The starting design is an antibody Fv against small ribosomal subunit protein bS20 from Planctomycetota. All structures and binding effects described here are computed, not measured.

Target: MAHTKSALKRHRQSEKRNLRNRIAKSSVKSQIKKTLAAIEAGDLAMAKEAFRLATQQLDKAAKNRTIHPNEASRRKSRIARRIAALKK

Starting design: VH: QVQLVESGPALVKPTQTLTLTCSFSGFSLDDELIGVSWIRQPPGKALEWLALIFYNDKKRYSSSLKTRLTISKDTSKSQVVLTMTNMDPVDTATYYCARSTLIAKRGSVRITLWGRGTLVTVSS VL: QPVLTQPPSASGTPGQRVTISCSGSSSNIGAYPVSWYQQVPGTAPKLLIYGNKYRPSGVPDRFSGSKSATSASLAISGLQSEDEADYYCAASDTSLPLSVVFGGGTKLTVL

This is the structural model for those sequences.
């Protein structure tokens, strides 16, 4: 009985964590998409603003281990280079 | 946390000069892409752009109103001031200040964030 | 006497698709990107569409924009009661660099 109750608690908590991670990943993906759209539009001001928001979400997701920190760093670096190219 | 707030509301008499102050926070006019515009909206009517001041003190005025308008800024206070002379009852409107951004190298701007607006009534 | 021409009103029922047109000229819509603003009655306008077709953060994907030559269009799919508002198109104009010209606005009613 005790092992069964403990297993059910771990299962419920695992499902809750999985949902939180899916929501966080979806939010990051949406904000990156908006940043890339502003870059495609050639709108430097909108791209910089959207990238600031994306950076905050990527850093939070990396801190919480929702995504790997190296992935967060690679995404930020790639986007920053594209924004810098708009200035030229 | 980014916002703009207009002074007022105001009641002015015909021929008087209107002075409106826009206080903003969460952004700086020292950014090369950022300016502040004024827009008005008479009750039940369309939006009308009035003026723009940009980070480098470049200014633009509505062609029909330019002889009556003066825009200035105080970057250290995060404020922009609009002055409009010779007020008339037809100038009764809600006046908005708004953050405007330069769209790259195309000579165009976009309004990105609006203040809450202030009612200006011109009446005897 | 707005520079850009919009229909004064539009209507639809929940779930329908509604379009709002914006007609300009080569000096404004033909030369510069179009923005759309939503103004809920009693509130300040809010940026809804920029760069002809892009949504800023926080705008639902049921809002879309397009541009062809000197005309622009805003489409709202899956219409909801909260979409009841005034809608304005805007662009800069080559006659005065860094200016903004607006449409006359369209009052959208959700039936």
């Amino acid at each position: 009985m005790a092992h069964t109750k403990s297993a059910l608690k771990r299962h419920r908590q695992s499902e809750k964590r999985n949902l939180r991670n899916r929501i966080a990943k979806s939010s990051v993906k949406s904000q990156i998409k908006k940043t890339l759209a502003a870059i495609e539009a050639g709108d430097l001001a909108m791209a910089k603003e959207a990238f600031r928001l994306a950076t905050q979400q990527l850093d939070k997701a990396a801190k919480n281990r929702t995504i790997h920190p190296n992935e967060a760093s690679r995404r930020k670096s790639r986007i920053a280079r594209r924004i810098a190219a708009l200035k030229k | 946390q980014v916002q703009l707030v207009e002074s007022g509301p105001a009641l002015v008499k015909p021929t008087q000069t209107l002075t409106l102050t826009c206080s903003f926070s969460g952004f700086s006019l020292d950014d090369e892409l950022i300016g502040v515009s004024w827009i008005r909206q008479p009750p039940g009517k369309a939006l009308e752009w009035l003026a723009l001041i940009f980070y480098n003190d470049k200014k633009r005025y509505s062609s029909s109103l330019k002889t009556r308008l003066t825009i200035s800024k105080d970057t250290s206070k995060s404020q922009v001031v609009l002055t409009m002379t010779n007020m008339d009852p037809v100038d009764t409107a809600t006046y908005y200040c708004a953050r405007s951004t330069l769209i790259a190298k195309r000579g165009s701007v976009r309004i990105t964030l609006w203040g809450r607006g202030t009612l200006v009534t011109v009446s005897s | 006497q707005p520079v850009l021409t919009q229909p004064p009103s539009a209507s639809g029922t929940p779930g329908q698709r509604v379009t709002i047109s914006c007609s300009g000229s080569s000096s404004n819509i033909g030369a510069y990107p179009v923005s759309w603003y939503q103004q809920v009655p009693g509130t300040a306008p809010k940026l809804l569409i920029y760069g002809n077709k892009y949504r800023p953060s926080g705008v639902p994907d049921r809002f879309s924009g397009s541009k062809s030559a000197t005309s622009a269009s805003l489409a709202i799919s899956g219409l909801q009661s909260e979409d009841e508002a005034d809608y304005y198109c805007a662009a800069s104009d080559t006659s005065l660099p860094l200016s903004v010209v607006f449409g006359g606005g369209t009052k959208l009613t959700v039936l």

Binder residues carry H: or L: for the heavy or light chain, target residues have no prefix, and numbering is sequential along each chain.

The Fv sits over the target's G42–D43 loop and its flanking helices. From CDR-H3, H:R110 forms a salt bridge with D43, H:T101 rests against A45, and H:K105 hydrogen-bonds to the K88 backbone. H:L33 in CDR-H1 meets L44. The framework residue L:Y50 covers A38, A41, D43 and M46, while in CDR-L2, L:Y54 lies along A37, E40 and A41, and L:S57 reaches Q31 and K34. Each round mutates the template, meaning the best design so far.

Round 1. What does H:L33->G/H:I34->M/H:A104->V do to the starting design?

Prediction: The modelled interface improves, and this variant becomes the template. In CDR-H3, H:A104 only grazed G42, whereas valine contacts G42, L44 and L86 and makes a backbone-to-backbone hydrogen bond with G42. H:G33 gives up L44 and, like H:M34, just brushes A45. Elsewhere, H:T101 gains a hydrogen bond to D43 and H:T112 meets M46. Valine's nonpolar contacts plausibly help, though no mutation is tested alone.

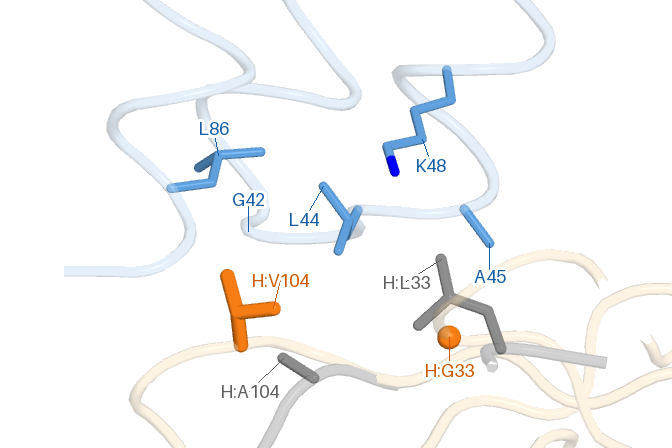
H:A104->V and H:L33->G near G42, L44, A45 and L86, with old side chains gray, new ones orange and target residues blue. Only one of the repeated predictions is pictured each time, with dashes for its possible hydrogen bonds; the text goes by what most predictions agree on, which may be fewer bonds.

Round 2. How does L:Y54->G fare?

Prediction: It scores above the template and is carried forward. Glycine loses the tyrosine's contacts with A37, E40 and A41, including a hydrogen bond to E40. Meanwhile H:M34 settles against A45, and H:R99 and H:T101 reach M46 as L:Y50 leaves it. Closer heavy-chain packing may compensate, but the local contacts do not explain the gain.

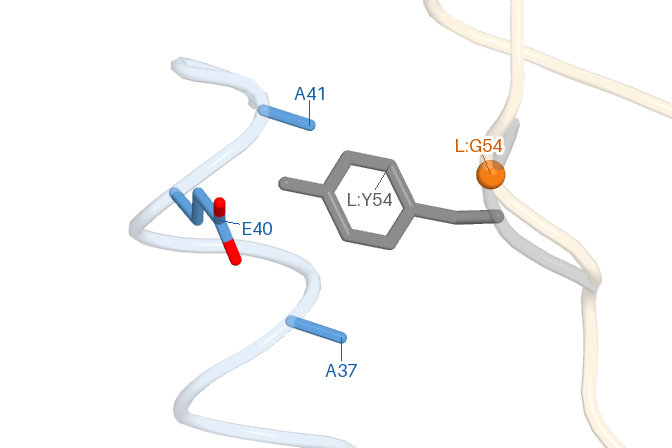
L:Y54->G beside A37, E40 and A41.

Round 3. What follows from H:G33->Q/H:R99->T?

Prediction: The pair is predicted to be very damaging. In the template, H:G33 skims A45, while H:R99 in CDR-H3 lies against M46 and forms a salt bridge with E49. The variant cannot be placed reliably. Threonine lacks arginine's reach and charge, and glutamine might crowd the surface, so either could be responsible.

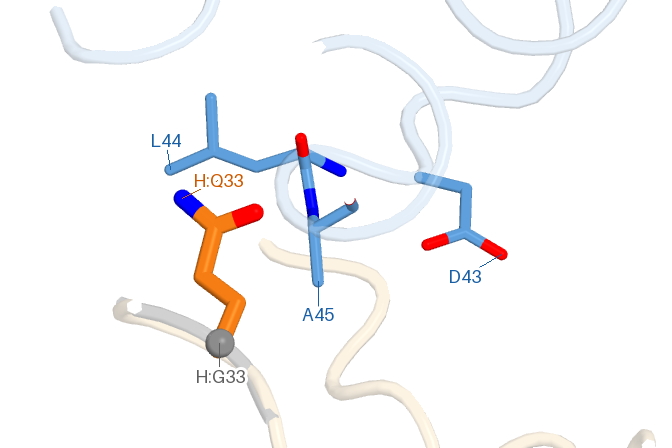
H:G33->Q laid onto the template's pose near D43, L44 and A45.

Round 4. How does H:E32->D/H:L102->K/H:R110->S compare?

Prediction: It scores below the template. H:E32 in CDR-H1 contacted L44 and K87 and paired with K48, but the shorter aspartate hardly reaches L44 and K87. Serine drops the D43 salt bridge, and H:K102 stays peripheral. The pose shifts, trading heavy-chain contacts at A45 and M46 for L:Y50 contacts at A38 and M46. Shortening the charged side chains may be the cost.

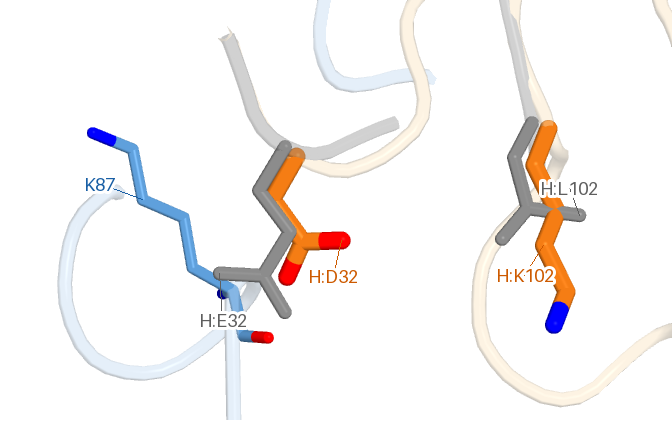
H:E32->D and H:L102->K with K87, the old binder laid onto the new pose.

Round 5. What is the effect of H:K105->V?

Prediction: The modelled interface deteriorates sharply. The lysine makes only glancing contact with L86 and K88, yet with valine no dependable binding arrangement emerges. Those contacts do not explain so large a loss; perhaps a β-branched residue alters the shape of CDR-H3.

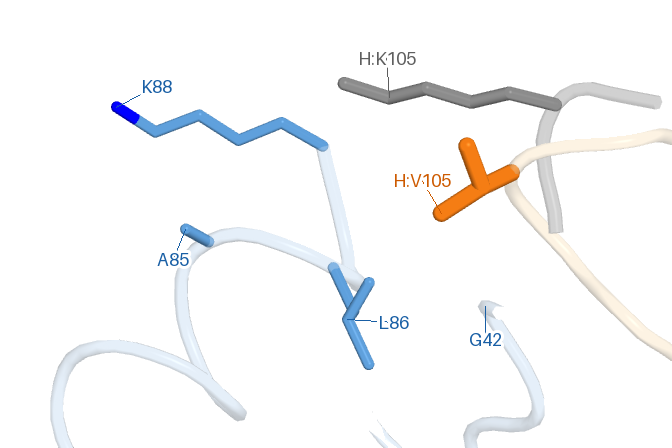
H:K105->V near A85, L86 and K88.

Round 6. Where does H:I103->Y/H:R110->N rank?

Prediction: The pair is predicted to be advantageous and joins the template. H:I103 lay against G42 and D43, and tyrosine covers A41 and D43. Asparagine replaces the D43 salt bridge with a hydrogen bond. L:Y50 gains contact with A38 and M46 and a hydrogen bond to the A38 backbone, although H:E32 loses K48, H:M34 loses A45 and H:R99 loses M46. A neutral partner for D43 apparently suffices here, but the credit cannot be divided.

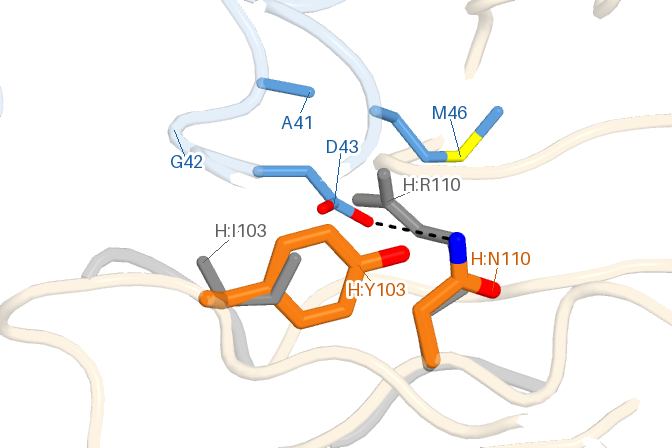
H:I103->Y and H:R110->N around A41, G42, D43 and M46.

Round 7. What happens with L:Y50->W?

Prediction: The variant scores below the template. Tryptophan still covers A38, A41 and M46 but loses the hydrogen bond to the A38 backbone. The L:K53 salt bridge with E40 and the L:S57 contact with K34 also disappear. Tyrosine's hydroxyl and smaller ring seem to fit this site better.

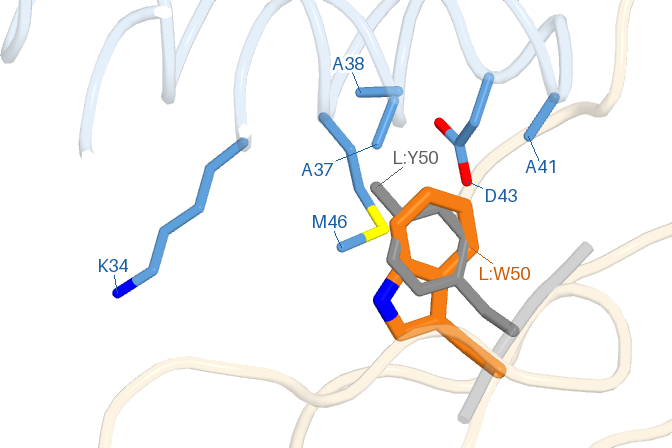
L:Y50->W among K34, A38, A41 and M46.

Round 8. What comes of H:K105->R/L:Y50->K/L:R55->Q?

Prediction: This variant scores far below the template. Its placement is too uncertain to assign contacts. Previously H:K105 rested on K88, L:Y50 spanned A38, A41 and M46, and L:R55 in CDR-L2 sat near the similarly charged K33. Any relief of that repulsion may be outweighed by putting lysine on a nonpolar patch, though the effects are not separated.

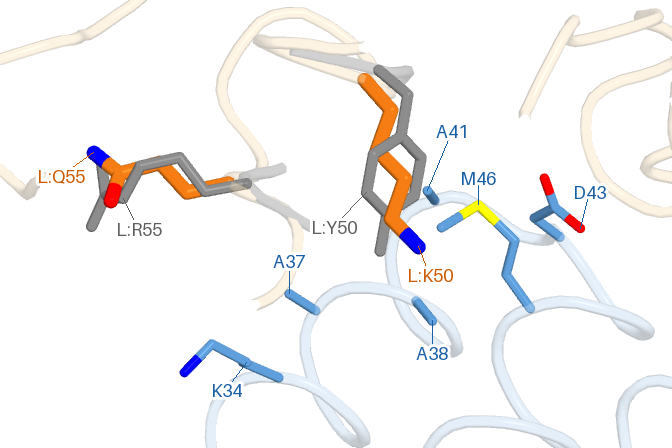
L:Y50->K and L:R55->Q laid onto the template's pose near K34, A38, A41 and M46.

Round 9. How does the design respond to H:T101->Y?

Prediction: The mutation is predicted to be severely damaging. Threonine hydrogen-bonds to D43 while fitting against A45, and the tyrosine variant finds no convincing position. A large ring probably cannot occupy this close-fitting spot.

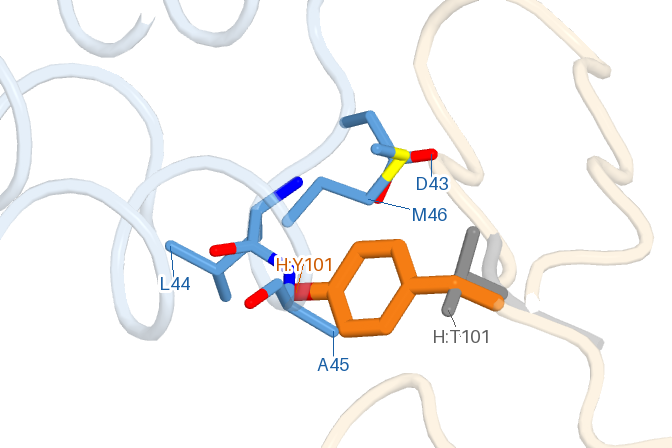
H:T101->Y laid onto the template's pose beside D43, A45 and M46.

Round 10. What does H:T101->A/L:Y50->N do?

Prediction: The modelled interface deteriorates greatly, leaving no trustworthy pose. Alanine lacks the hydroxyl that threonine offers D43, and asparagine has much less surface than tyrosine for A38, A41 and M46. Either loss, or both, could account for the result.

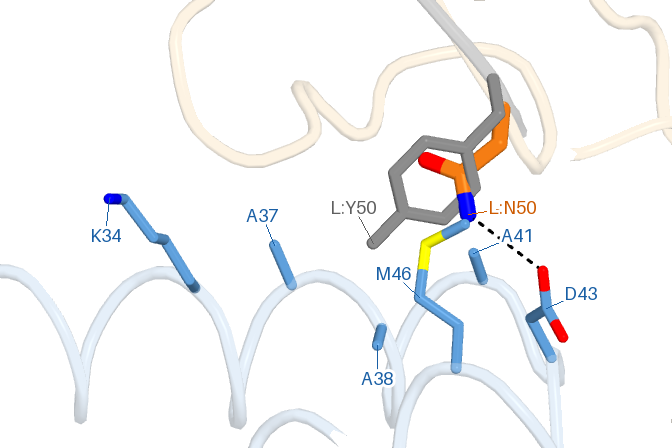
L:Y50->N near A38, A41, D43 and M46.

Round 11. How does L:Y50->L compare?

Prediction: Leucine scores far below the template, and its contacts cannot be assigned. It is nonpolar but has neither tyrosine's flat ring nor a hydroxyl to offer the A38 backbone. Taken with tryptophan's milder loss, this suggests that the site favors an aromatic ring over hydrophobicity alone.

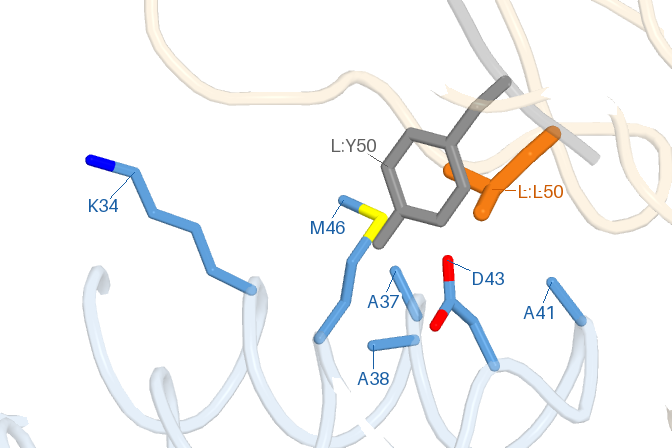
L:Y50->L facing A38, A41 and M46.

Round 12. What is the effect of H:L102->Y/L:G51->N?

Prediction: Together they are predicted to be highly damaging. H:L102 in CDR-H3 only brushes G42, D43 and L44, and L:G51 in CDR-L2 just reaches A41, yet the variant has no reliable placement. These light contacts offer little explanation, though larger side chains might disturb either loop.

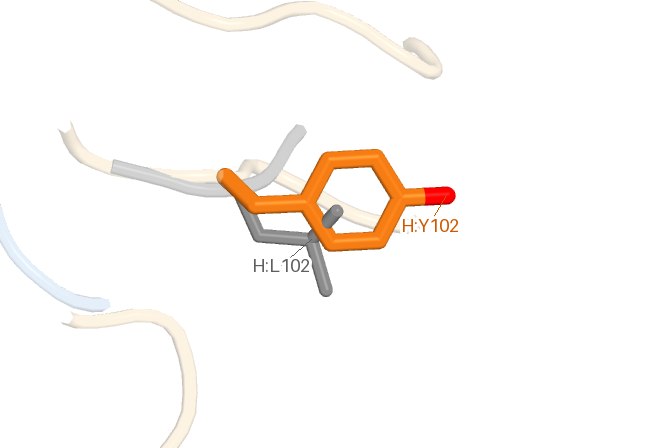
H:L102->Y laid onto the template's pose, with no target residue close enough to draw.

Round 13. Where does H:Y103->Q/H:N110->Y rank?

Prediction: It scores far below the template, with its position on the target unresolved. Both original residues engage D43, H:Y103 by packing that extends to A41 and H:N110 by a hydrogen bond. The ring and the amide do not appear to be interchangeable between these positions.

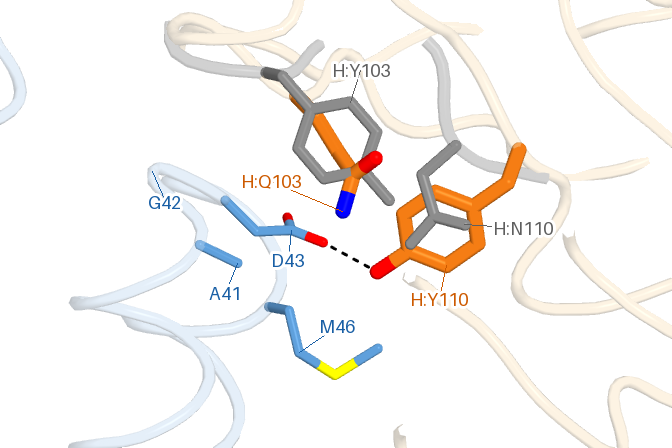
H:Y103->Q and H:N110->Y around A41, D43 and M46.

Round 14. What happens with H:Y103->D?

Prediction: The modelled interface deteriorates severely, and no credible pose remains. Aspartate removes the ring that covered A41 and D43. It would also bring a negative charge close to D43, so repulsion probably adds to the lost packing.

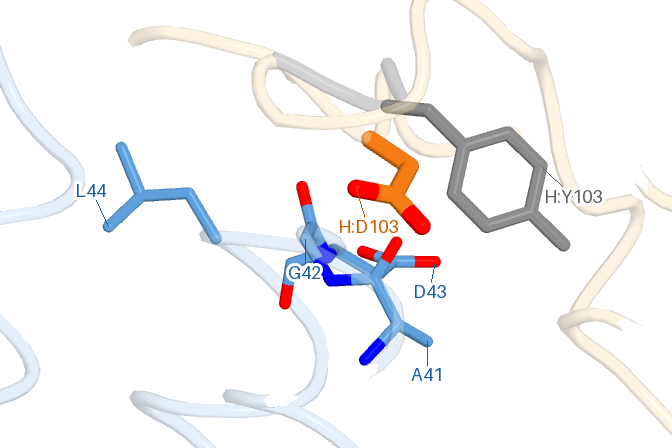
H:Y103->D laid onto the template's pose near A41, G42 and D43.

Round 15. What follows from H:V104->P?

Prediction: Proline is predicted to be tolerated, scoring about level with the template, which keeps valine. Contact with L44 and L86 survives, but the backbone hydrogen bond with G42 goes, consistent with proline's lack of an amide hydrogen. H:E32 gains salt bridges with K48 and K87, which may offset that loss.

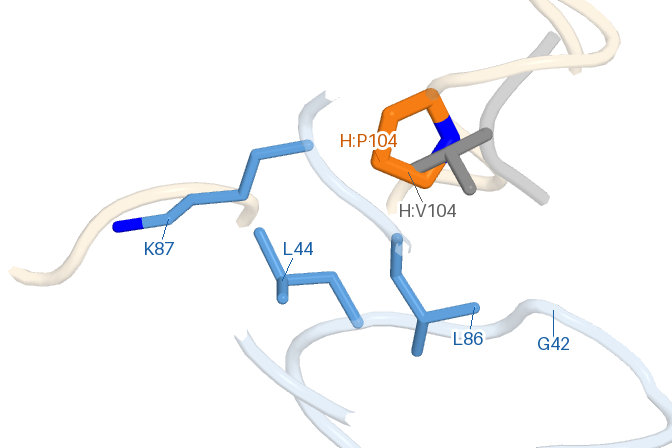
H:V104->P beside G42, L44, L86 and K87.

Round 16. How does H:S100->T/H:Y103->N/H:N110->R fare?

Prediction: It scores far below the template and cannot be positioned with confidence. H:S100 had no stable target contact, while H:Y103 and H:N110 both met D43. Arginine at H:110 paired with D43 in earlier templates, so the lost ring at H:103 is the likelier cause, though this round does not isolate it.

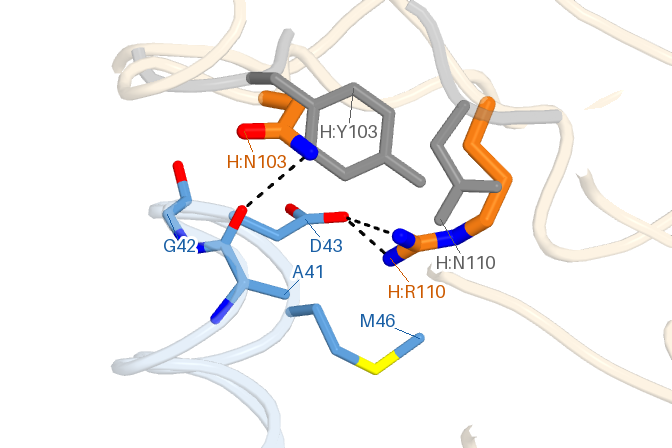
H:Y103->N and H:N110->R near A41, D43 and M46.

Round 17. What does L:G54->Y do?

Prediction: The modelled interface improves, and the mutation is kept. Where glycine made no lasting contact, tyrosine again lies along A37, E40 and A41 and hydrogen-bonds to E40. H:M34 regains A45, L:K53 loses its E40 salt bridge, and L:R55 no longer sits close to K33. Since the opposite mutation helped in round 2, this ring's value seems to depend on its surroundings, which now include H:Y103 and H:N110.

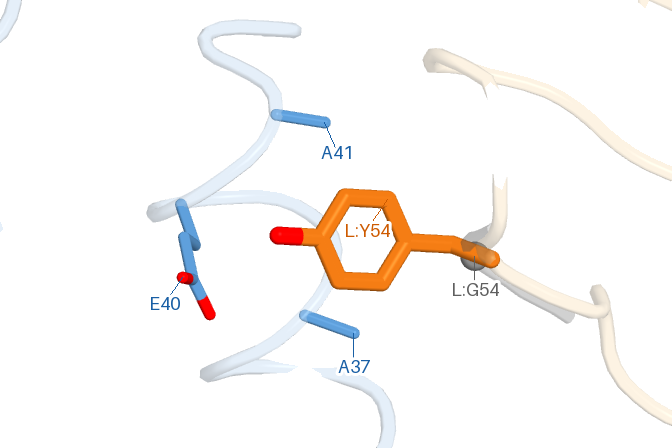
L:G54->Y beside A37, E40 and A41.

The round 17 variant is the best of the series. It scores far above the starting design, with a moderately confident predicted interface, and differs from it by H:L33->G/H:I34->M/H:I103->Y/H:A104->V/H:R110->N.

Final design: VH: QVQLVESGPALVKPTQTLTLTCSFSGFSLDDEGMGVSWIRQPPGKALEWLALIFYNDKKRYSSSLKTRLTISKDTSKSQVVLTMTNMDPVDTATYYCARSTLYVKRGSVNITLWGRGTLVTVSS VL: QPVLTQPPSASGTPGQRVTISCSGSSSNIGAYPVSWYQQVPGTAPKLLIYGNKYRPSGVPDRFSGSKSATSASLAISGLQSEDEADYYCAASDTSLPLSVVFGGGTKLTVL

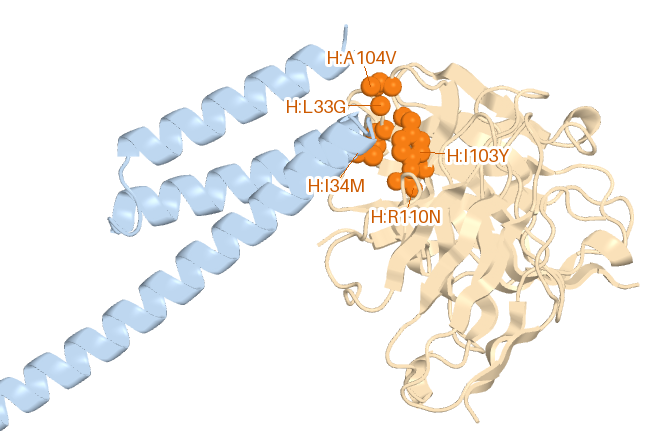
The whole final complex, with the target pale blue, the binder pale orange and side chains that differ from the start as orange spheres.

For this target, the predictions favor a binder that surrounds the G42–D43 loop. D43 takes hydrogen bonds from compact polar residues, H:T101 and H:N110, with an aromatic ring at H:103 alongside. A small nonpolar residue at H:104, valine or proline, covers L44 and L86. Tyrosine is preferred at L:50, where it spans A38, A41 and M46 and bonds to the backbone, while tyrosine at L:54 helps in the final context. Around the edge, H:E32 and H:R99 complement K87 and E49, and H:K105 meets K88.

The predictions disfavor bulk at H:101, negative charge at H:103, valine at H:105 and nonaromatic residues at L:50. Enlarging H:G33, H:L102 or L:G51, or shortening H:E32 or H:R99, also looks risky, although that evidence comes only from combined mutations.